# Reading the interface between a minibinder and a DUF421 protein

The target is a DUF421 domain-containing protein from a Clostridiaceae bacterium: MNLERDVDRWVLQELVTYYFGLGSENMEFNVSTDHCGNLTIHASGKIPFIDELPLDELRRSLNNGRAAEVELYYGQLAEVQQGEVNLQLLGDLIDWGKVTIANDVLYISVFRNNNL

The starting design is a minibinder of 85 residues: KKKKKKKYLTLKLNFQFNRKGKDGEIIKVEKQVKLDSEKATVRVKVEVPDDDGKYYTLEIEIEYDDDDDTMKLYLPLERTEKKKN

A model of the two together, with the target as the first chain:
């Protein structure tokens, strides 16, 4: 069923943590699954100092490739990271991500194929 | 300068799921969480309808600490099924 996979919930957790770490005080997450169970999350939120955001690094981190071993050891890896914002961990859990900016709002969309 | 001691933070979560069935019915669940305390652990229960009147509970636990400017989100999934009568 929807969000039954631990990893789907972990992706949402990392996204929320990222937006909060950037100082967003009003954030929205649209979490959806298709009929095959593939995960899509559309995140949005106003970010202070959005002009200082390292967009190239963010886009690279979200598209650096999924790492199956990270899924197996997520709990241990999250403890080692001490709960800090970790774009590498997020990028390792998804197949791709898209980033756009409109006004002062940061939009991030991530996709995970759950049928591989 | 960091943010002030009190913070009004709004987290909106919208869930759109394809329901099992022939029409691809979309089930929408919307929750809004406001965090306006210096420290809080907020637990929000979301009941997600399933087929045949069954549903399961998604619990959202948010730990917020304004002094450390930190927020951790935990999404433990508990499944509870009820049959309608």
């Amino acid at each position: 069923m929807n969000l039954e996979r631990d990893v789907d919930r972990w992706v949402l957790q990392e996204l929320v943590t990222y937006y909060f770490g950037l100082g967003s005080e009003n954030m929205e997450f649209n979490v959806s699954t298709d009929h095959c169970g593939n995960l899509t999350i559309h995140a949005s939120g106003k970010i202070p100092f959005i002009d200082e955001l390292p967009l190239d690094e963010l886009r690279r981190s979200l598209n650096n490739g999924r790492a199956a071993e990270v899924e197996l050891y997520y709990g241990q890896l999250a403890e080692v990271q001490q709960g800090e914002v970790n774009l590498q961990l997020l990028g390792d859990l998804i197949d791709w991500g898209k980033v756009t900016i409109a006004n002062d709002v940061l939009y991030i969309s991530v996709f995970r194929n759950n049928n591989l | 300068k960091k943010k002030k001691k009190k913070k009004y933070l709004t987290l909106k979560l919208n869930f759109q799921f394809n329901r099992k069935g022939k029409d691809g019915e979309i089930i929408k669940v919307e929750k809004q969480v406001k965090l306006d305390s210096e420290k809080a652990t907020v637990r929000v229960k979301v009941e997600v309808p399933d087929d045949d009147g069954k549903y399961y509970t998604l619990e959202i636990e948010i730990e917020y600490d304004d002094d450390d400017d930190t927020m951790k989100l935990y999404l433990p999934l508990e499944r509870t099924e009820k049959k309608k009568n």

Where do they meet? The binder's first strand pairs, backbone to backbone, with the target's stretch from Glu25 to Thr33. Beside it, a target helix presents Arg9, Leu12, Gln13, Val16 and Phe20 to the binder's nonpolar side chains. The target's N-terminal loop borders the site.

All structures and binding changes here come from computer prediction, with nothing measured in a lab. Each step is compared with the reference, the best design so far. Residues belong to the binder unless identified as the target's.

## Along the paired strand

Does Lys7Arg loosen the binder's hold on the target? No, the predicted hold becomes much firmer. In the loop before the first strand, Lys7 rests against target Glu25, whereas Arg7 forms a salt bridge with it. Both are positive, so the advantage probably lies in arginine's reach and its broad guanidinium group, which pairs well with a carboxylate. Arg7 enters the reference.

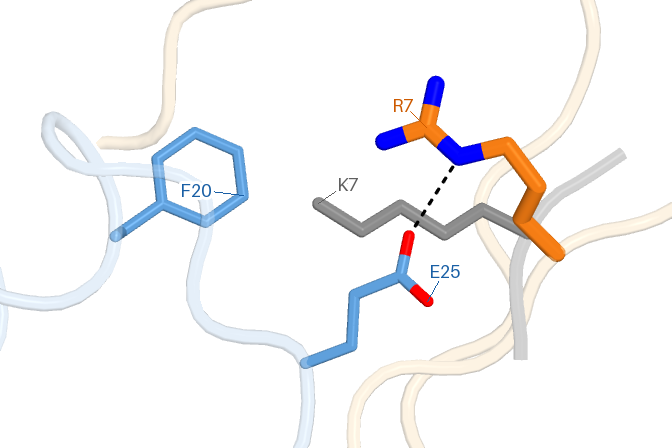
Lys7Arg beside target Phe20 and Glu25, with the old side chain gray, the new one orange and target residues blue. Throughout, dashed lines are the polar contacts of just the one model drawn; some don't hold up in repeat predictions, and the text doesn't count them.

Suppose we swap in Leu13Phe/Asp23Pro: is that an upgrade? Yes, a predicted upgrade. Leu13, midway along the first strand, touches target Leu12 and Phe29. Phe13 keeps both and also reaches target Val16, plausibly filling more of the nonpolar space between the target's helix and strand. In a loop, Pro23 gives up the hydrogen bond Asp23 makes to target His35. We cannot divide the credit, and both replacements are carried forward.

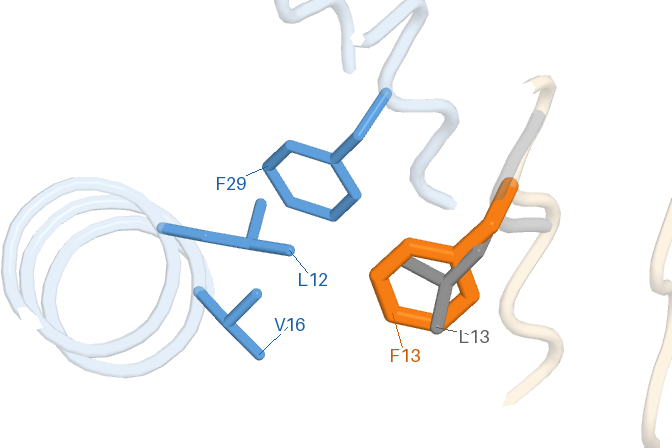
Leu13Phe with target Leu12, Val16 and Phe29.

## The helix face and the third strand

Would you rate Leu73Pro positive, negative or null for affinity? Negative, the prediction says. Leu73, on the fifth strand, lies against target Gln13 and Val16. Proline meets target Thr17 instead, and the binder shifts position. Shorter and lacking a backbone NH, proline may disturb both the packing and its own strand. The reference keeps leucine.

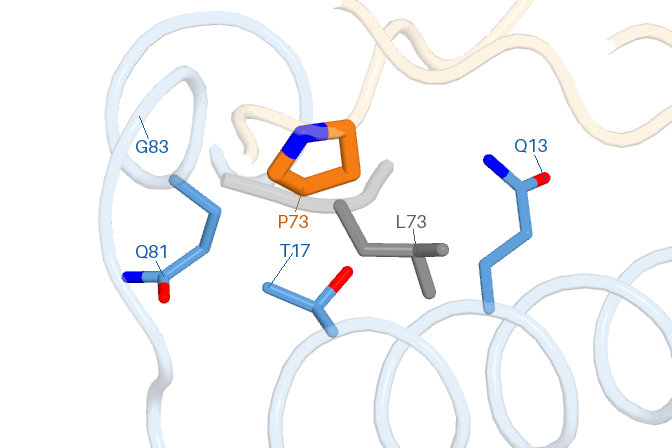
Leu73Pro with target Gln13, Thr17, Gln81 and Gly83, the old binder overlaid on the new pose.

Is this binder improved by Pro49Lys? It appears not; predicted binding worsens sharply. Pro49, on the third strand, has no consistent target contact, and the variant cannot be placed reliably, so contacts offer no explanation. Perhaps proline's rigidity helps shape this part of the binder. Pro49 stays.

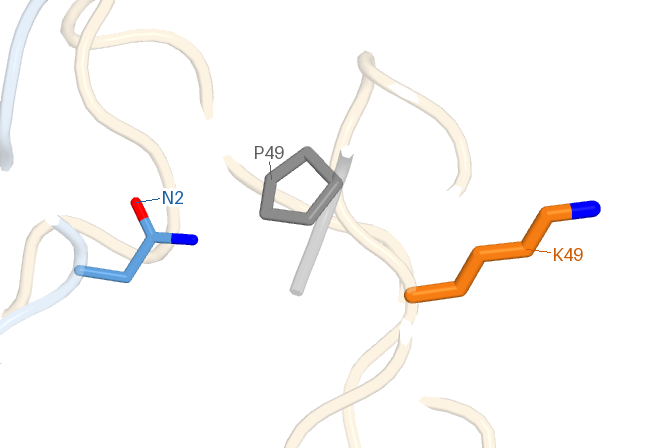
Pro49Lys near target Asn2, the variant overlaid on the earlier pose.

Does Met71Leu make a better or a worse binder? Neither; it is predicted to stay comparable. Met71, on the fifth strand, touches target Val16 and Phe20, while leucine retains only the latter. A nonpolar side chain against that ring may be sufficient. With no clear gain, methionine remains.

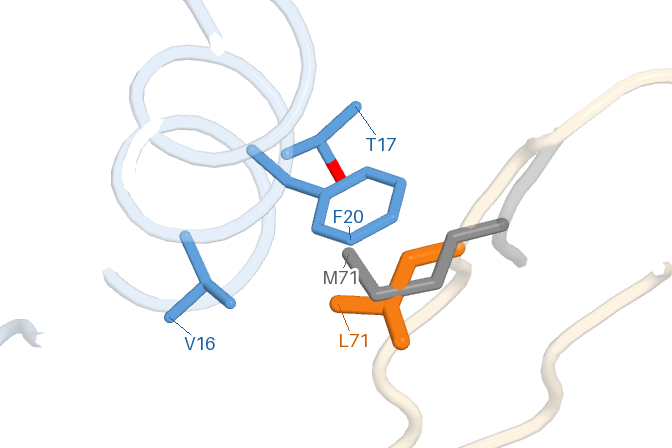
Met71Leu with target Val16, Thr17 and Phe20.

What is your estimate for Val48Arg/Met71Arg: does it improve, impair or maintain binding? It is expected to impair it. Val48, on the third strand, has no steady target partner. Arg48 makes a salt bridge with target Glu4 but also presses against the like charge of target Arg9. Arg71 loses methionine's contacts, the binder moves, and Tyr64 and Leu73 lose their helix partners. The lost packing may outweigh the new bridge, though the replacements are not separated. Neither is kept.

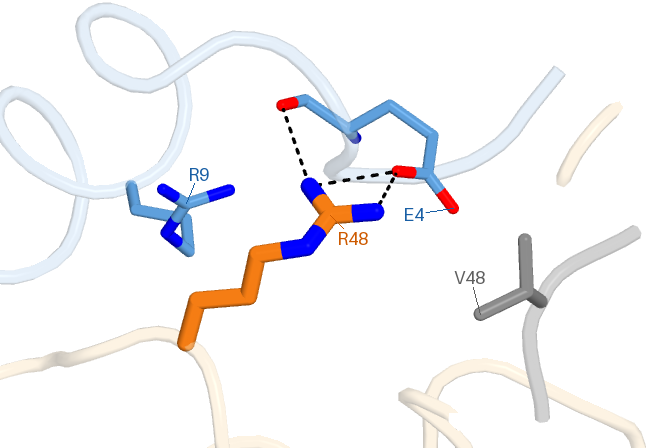
Val48Arg with target Glu4 and Arg9, the old binder overlaid on the new pose.

Does Phe13Asn/Leu73Phe reduce the hold on the target? Yes, the modelled hold is greatly reduced. In the reference, Phe13 and Leu73 both lean on target Val16; the variant has no trustworthy bound arrangement to inspect. Asparagine may leave a poorly filled, polar spot in the nonpolar patch, and phenylalanine may crowd the helix. Either could be responsible, and both are dropped.

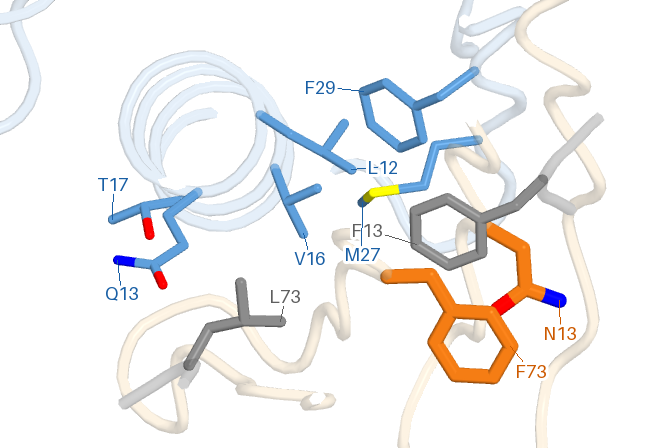
Phe13Asn/Leu73Phe with target Leu12, Gln13, Val16, Thr17, Met27 and Phe29, the variant overlaid on the earlier pose.

## The target's N-terminal loop and the ends of the helix

Suppose we bring in Asp50Val: would that be an upgrade? Yes, computed binding improves. Asp50, on the third strand, makes no lasting contact in the reference, and valine only grazes target Glu4. Its neighbours now engage target Asn2, Val48 by packing and Pro49 through a backbone hydrogen bond. Removing a negative charge near target Glu4 may let this strand settle closer, and valine generally suits strands. Val50 joins the reference.

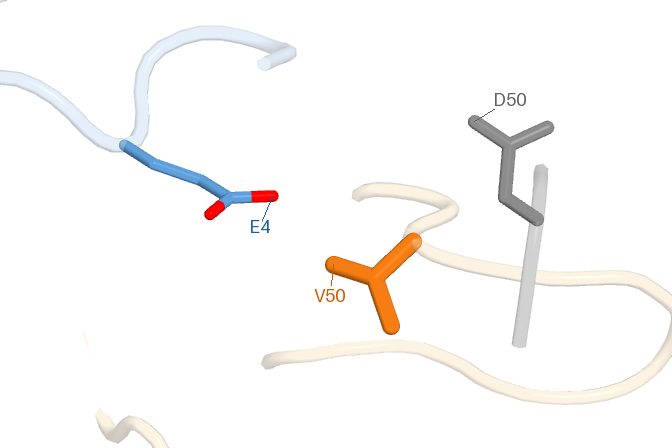
Asp50Val with target Glu4, the old binder overlaid on the new pose.

How would you rate Val33Ile/Leu75Phe for affinity: positive, negative or null? Negative, by prediction. Position 33, on the second strand, has no regular target contact with either side chain. In the loop after the fifth strand, Phe75 keeps leucine's partners, target Arg9, Leu12 and Gln13, but loses the backbone hydrogen bond to that arginine. Phe15 and Phe17 also let go of target Leu3. The ring may fit awkwardly, but this step alone cannot assign blame. The reference stands.

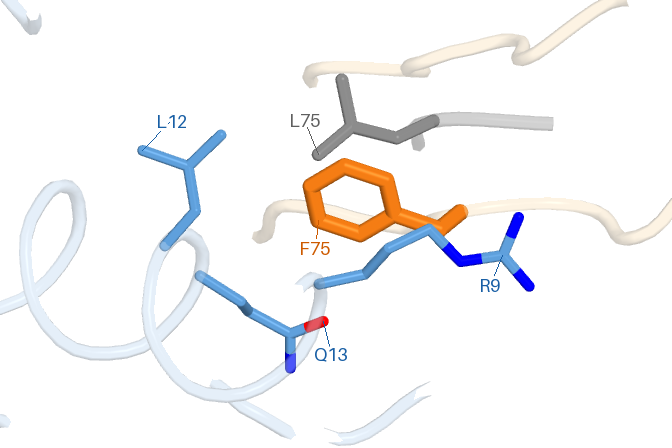
Leu75Phe with target Arg9, Leu12 and Gln13.

Is the binder improved by Thr70Val? Apparently not; modelled binding is far worse. Thr70, on the fifth strand, just brushes target Phe20, and valine brushes target Gly83 as well. Elsewhere, Leu9 parts from target Met27 and Leu35 from target Glu25. These modest changes hardly explain so large a loss. Since the two side chains are similar in shape, threonine's hydroxyl may matter. Thr70 is retained.

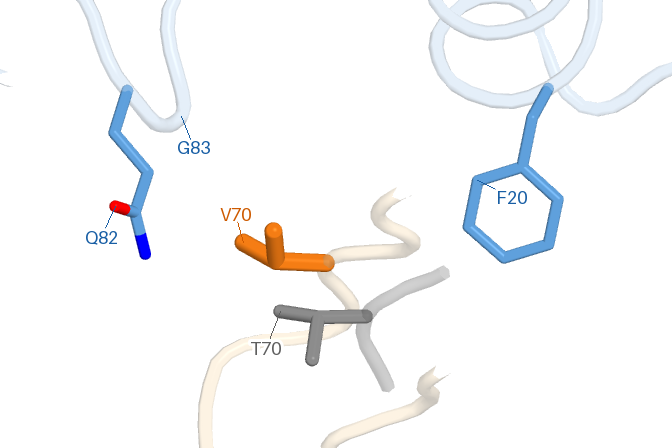
Thr70Val with target Phe20, Gln82 and Gly83.

Can you judge whether Asn14Met/Leu75Glu gives a better or a worse binder? A worse one, as computed. On the first strand, Met14 preserves the backbone pairing but loses asparagine's hydrogen bonds to target Glu28 and Asn30. Glu75 loses all of leucine's contacts and makes no salt bridge with target Arg9, and the binder shifts. Each replacement plausibly brings unsuitable chemistry to its spot, and neither goes forward.

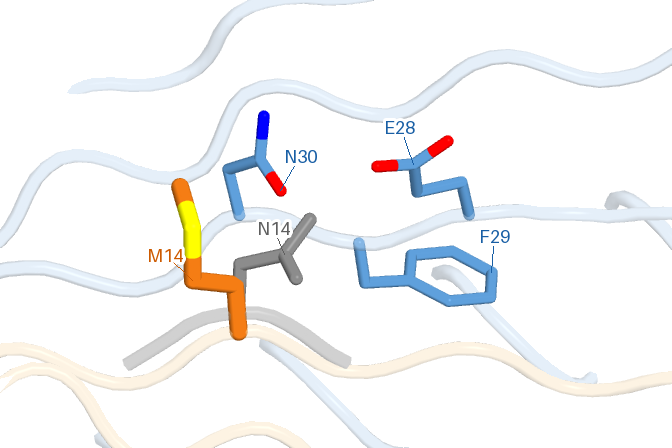
Asn14Met with target Glu28, Phe29 and Asn30.

Would you expect Thr70Met to improve, impair or maintain binding? It is predicted to impair it. The longer side chain trades a light touch on target Phe20 for packing against target Gln82 and Gly83. Meanwhile, Arg79 loses its salt bridge with target Asp6, and Leu35 leaves target Glu25. New contacts need not bring a net gain, and again the missing hydroxyl may count. Threonine stays.

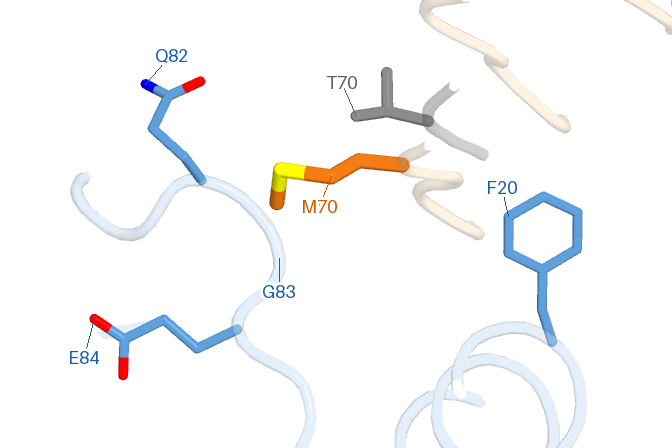
Thr70Met with target Phe20, Gln82, Gly83 and Glu84.

Does Leu75Phe on its own weaken the hold? Yes, the predicted hold is much weaker. Phe75 keeps leucine's three helix partners and even the backbone hydrogen bond to target Arg9. The losses lie elsewhere, as Phe17, Val48 and Pro49 all release target Asn2. The ring's bulk may ease the binder away from the target's N-terminal loop. Leu75 remains in the reference.

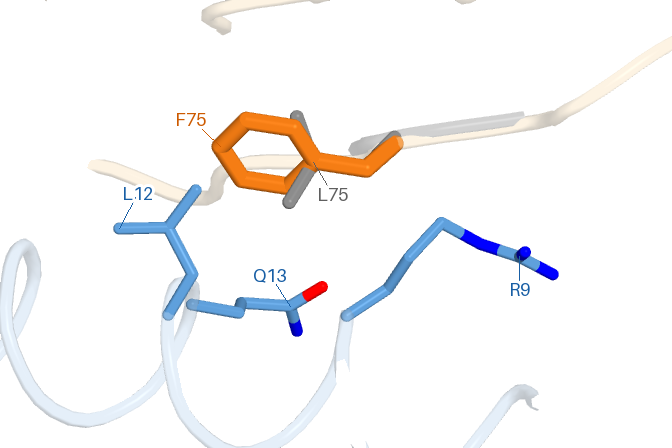
Leu75Phe beside target Arg9, Leu12 and Gln13.

Suppose we try Leu35Phe/Leu75Phe: is that an upgrade? No, a large predicted downgrade. Loop residue Leu35 touches target Glu25, but Phe35 finds no stable partner. Phe75 holds only target Gln13, losing the rest of leucine's packing and its backbone hydrogen bond. Since Leu75Phe already does badly alone, we cannot tell what harm Phe35 adds. Both are set aside.

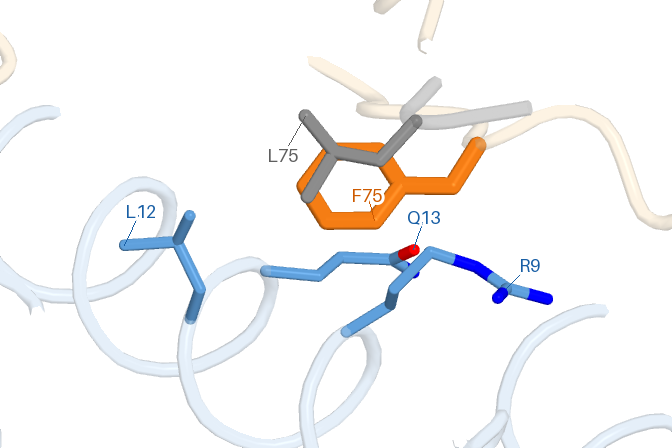
Leu75Phe in the double replacement, with target Arg9, Leu12 and Gln13.

## The first and fifth strands

Is Thr10Ile positive, negative or null for affinity? Negative, according to the prediction. Ile10 keeps the first strand's backbone hydrogen bonds to target Glu25 and Met27 and adds contact with target Asn26. Farther off, Pro49 and Arg79 lose hydrogen bonds to the target's N-terminal loop. The local contacts do not explain the decline, although threonine may better suit a polar neighbour. Thr10 is kept.

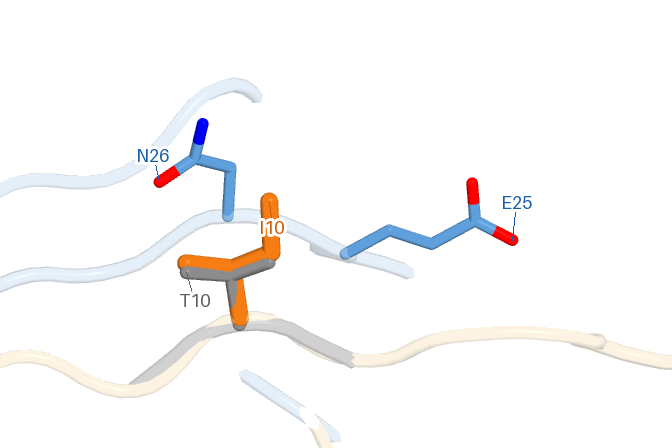
Thr10Ile with target Glu25 and Asn26.

Does Leu73His improve this binder? It seems not; computed binding worsens. Histidine loses leucine's contacts with target Gln13 and Val16 and establishes none of its own. The binder moves, and Phe15 and Phe17 separate from target Leu3. A flat, polar ring probably substitutes poorly for leucine against this helix, so the reference is unchanged.

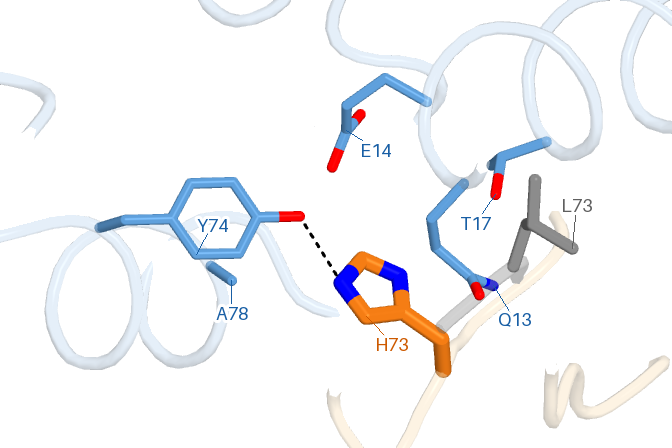
Leu73His with target Gln13, Glu14, Thr17, Tyr74 and Ala78, the old binder overlaid on the new pose.

Does Met71Lys turn this into a better or a worse binder? A far worse one, as modelled. Lysine still touches target Phe20 but loses target Val16, while Leu73 loses target Gln13. Recall that leucine at position 71 also gives up target Val16, with little effect. The likelier problem is therefore a charge placed against a nonpolar patch. Met71 stays.

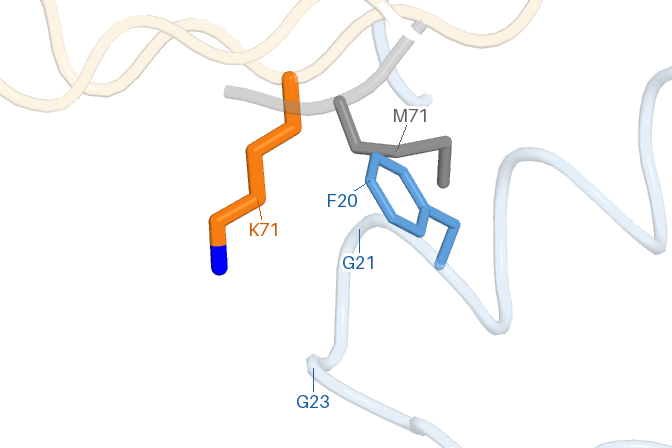
Met71Lys with target Phe20, Gly21 and Gly23, the old binder overlaid on the new pose.

## The whole interface

The best design overall carries Lys7Arg/Leu13Phe/Asp23Pro/Asp50Val and is predicted to bind far better than the start, with a confidently modelled interface.

Its sequence is: KKKKKKRYLTLKFNFQFNRKGKPGEIIKVEKQVKLDSEKATVRVKVEVPVDDGKYYTLEIEIEYDDDDDTMKLYLPLERTEKKKN

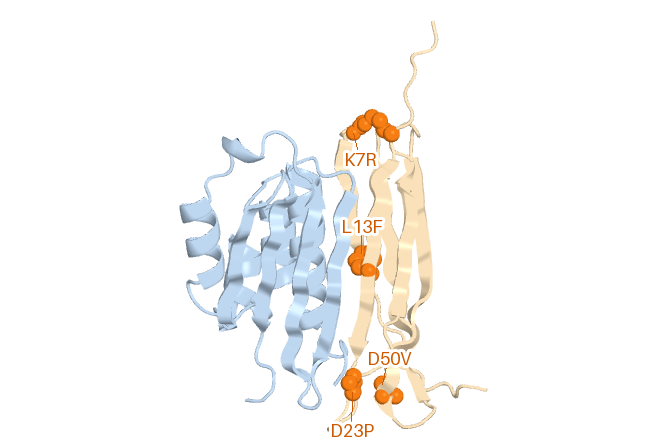
The final complex, with the target pale blue, the binder pale orange and side chains that differ from the start as orange spheres.

So what does this target want? The predictions favor a strand whose backbone pairs with target Glu25 through Thr33, preceded by Arg7 for a salt bridge to that glutamate. Along this strand they favor threonine over isoleucine at 10. They also favor designs with Phe13 between the target's helix and strand and with Asn14 hydrogen-bonding to target Glu28 and Asn30, though that evidence comes from paired replacements.

Against the helix, the predictions favor nonpolar side chains of moderate size: methionine or leucine at 71, and leucine at 73 and 75. At the margins, they favor Thr70, Pro49 and an uncharged valine at 50, near target Glu4.

They disfavor positive charge at 71, proline or histidine at 73, phenylalanine at 75, lysine at 49, and valine or methionine at 70. Even a replacement that keeps its own contacts can lower predicted binding, so each is best judged across the whole interface.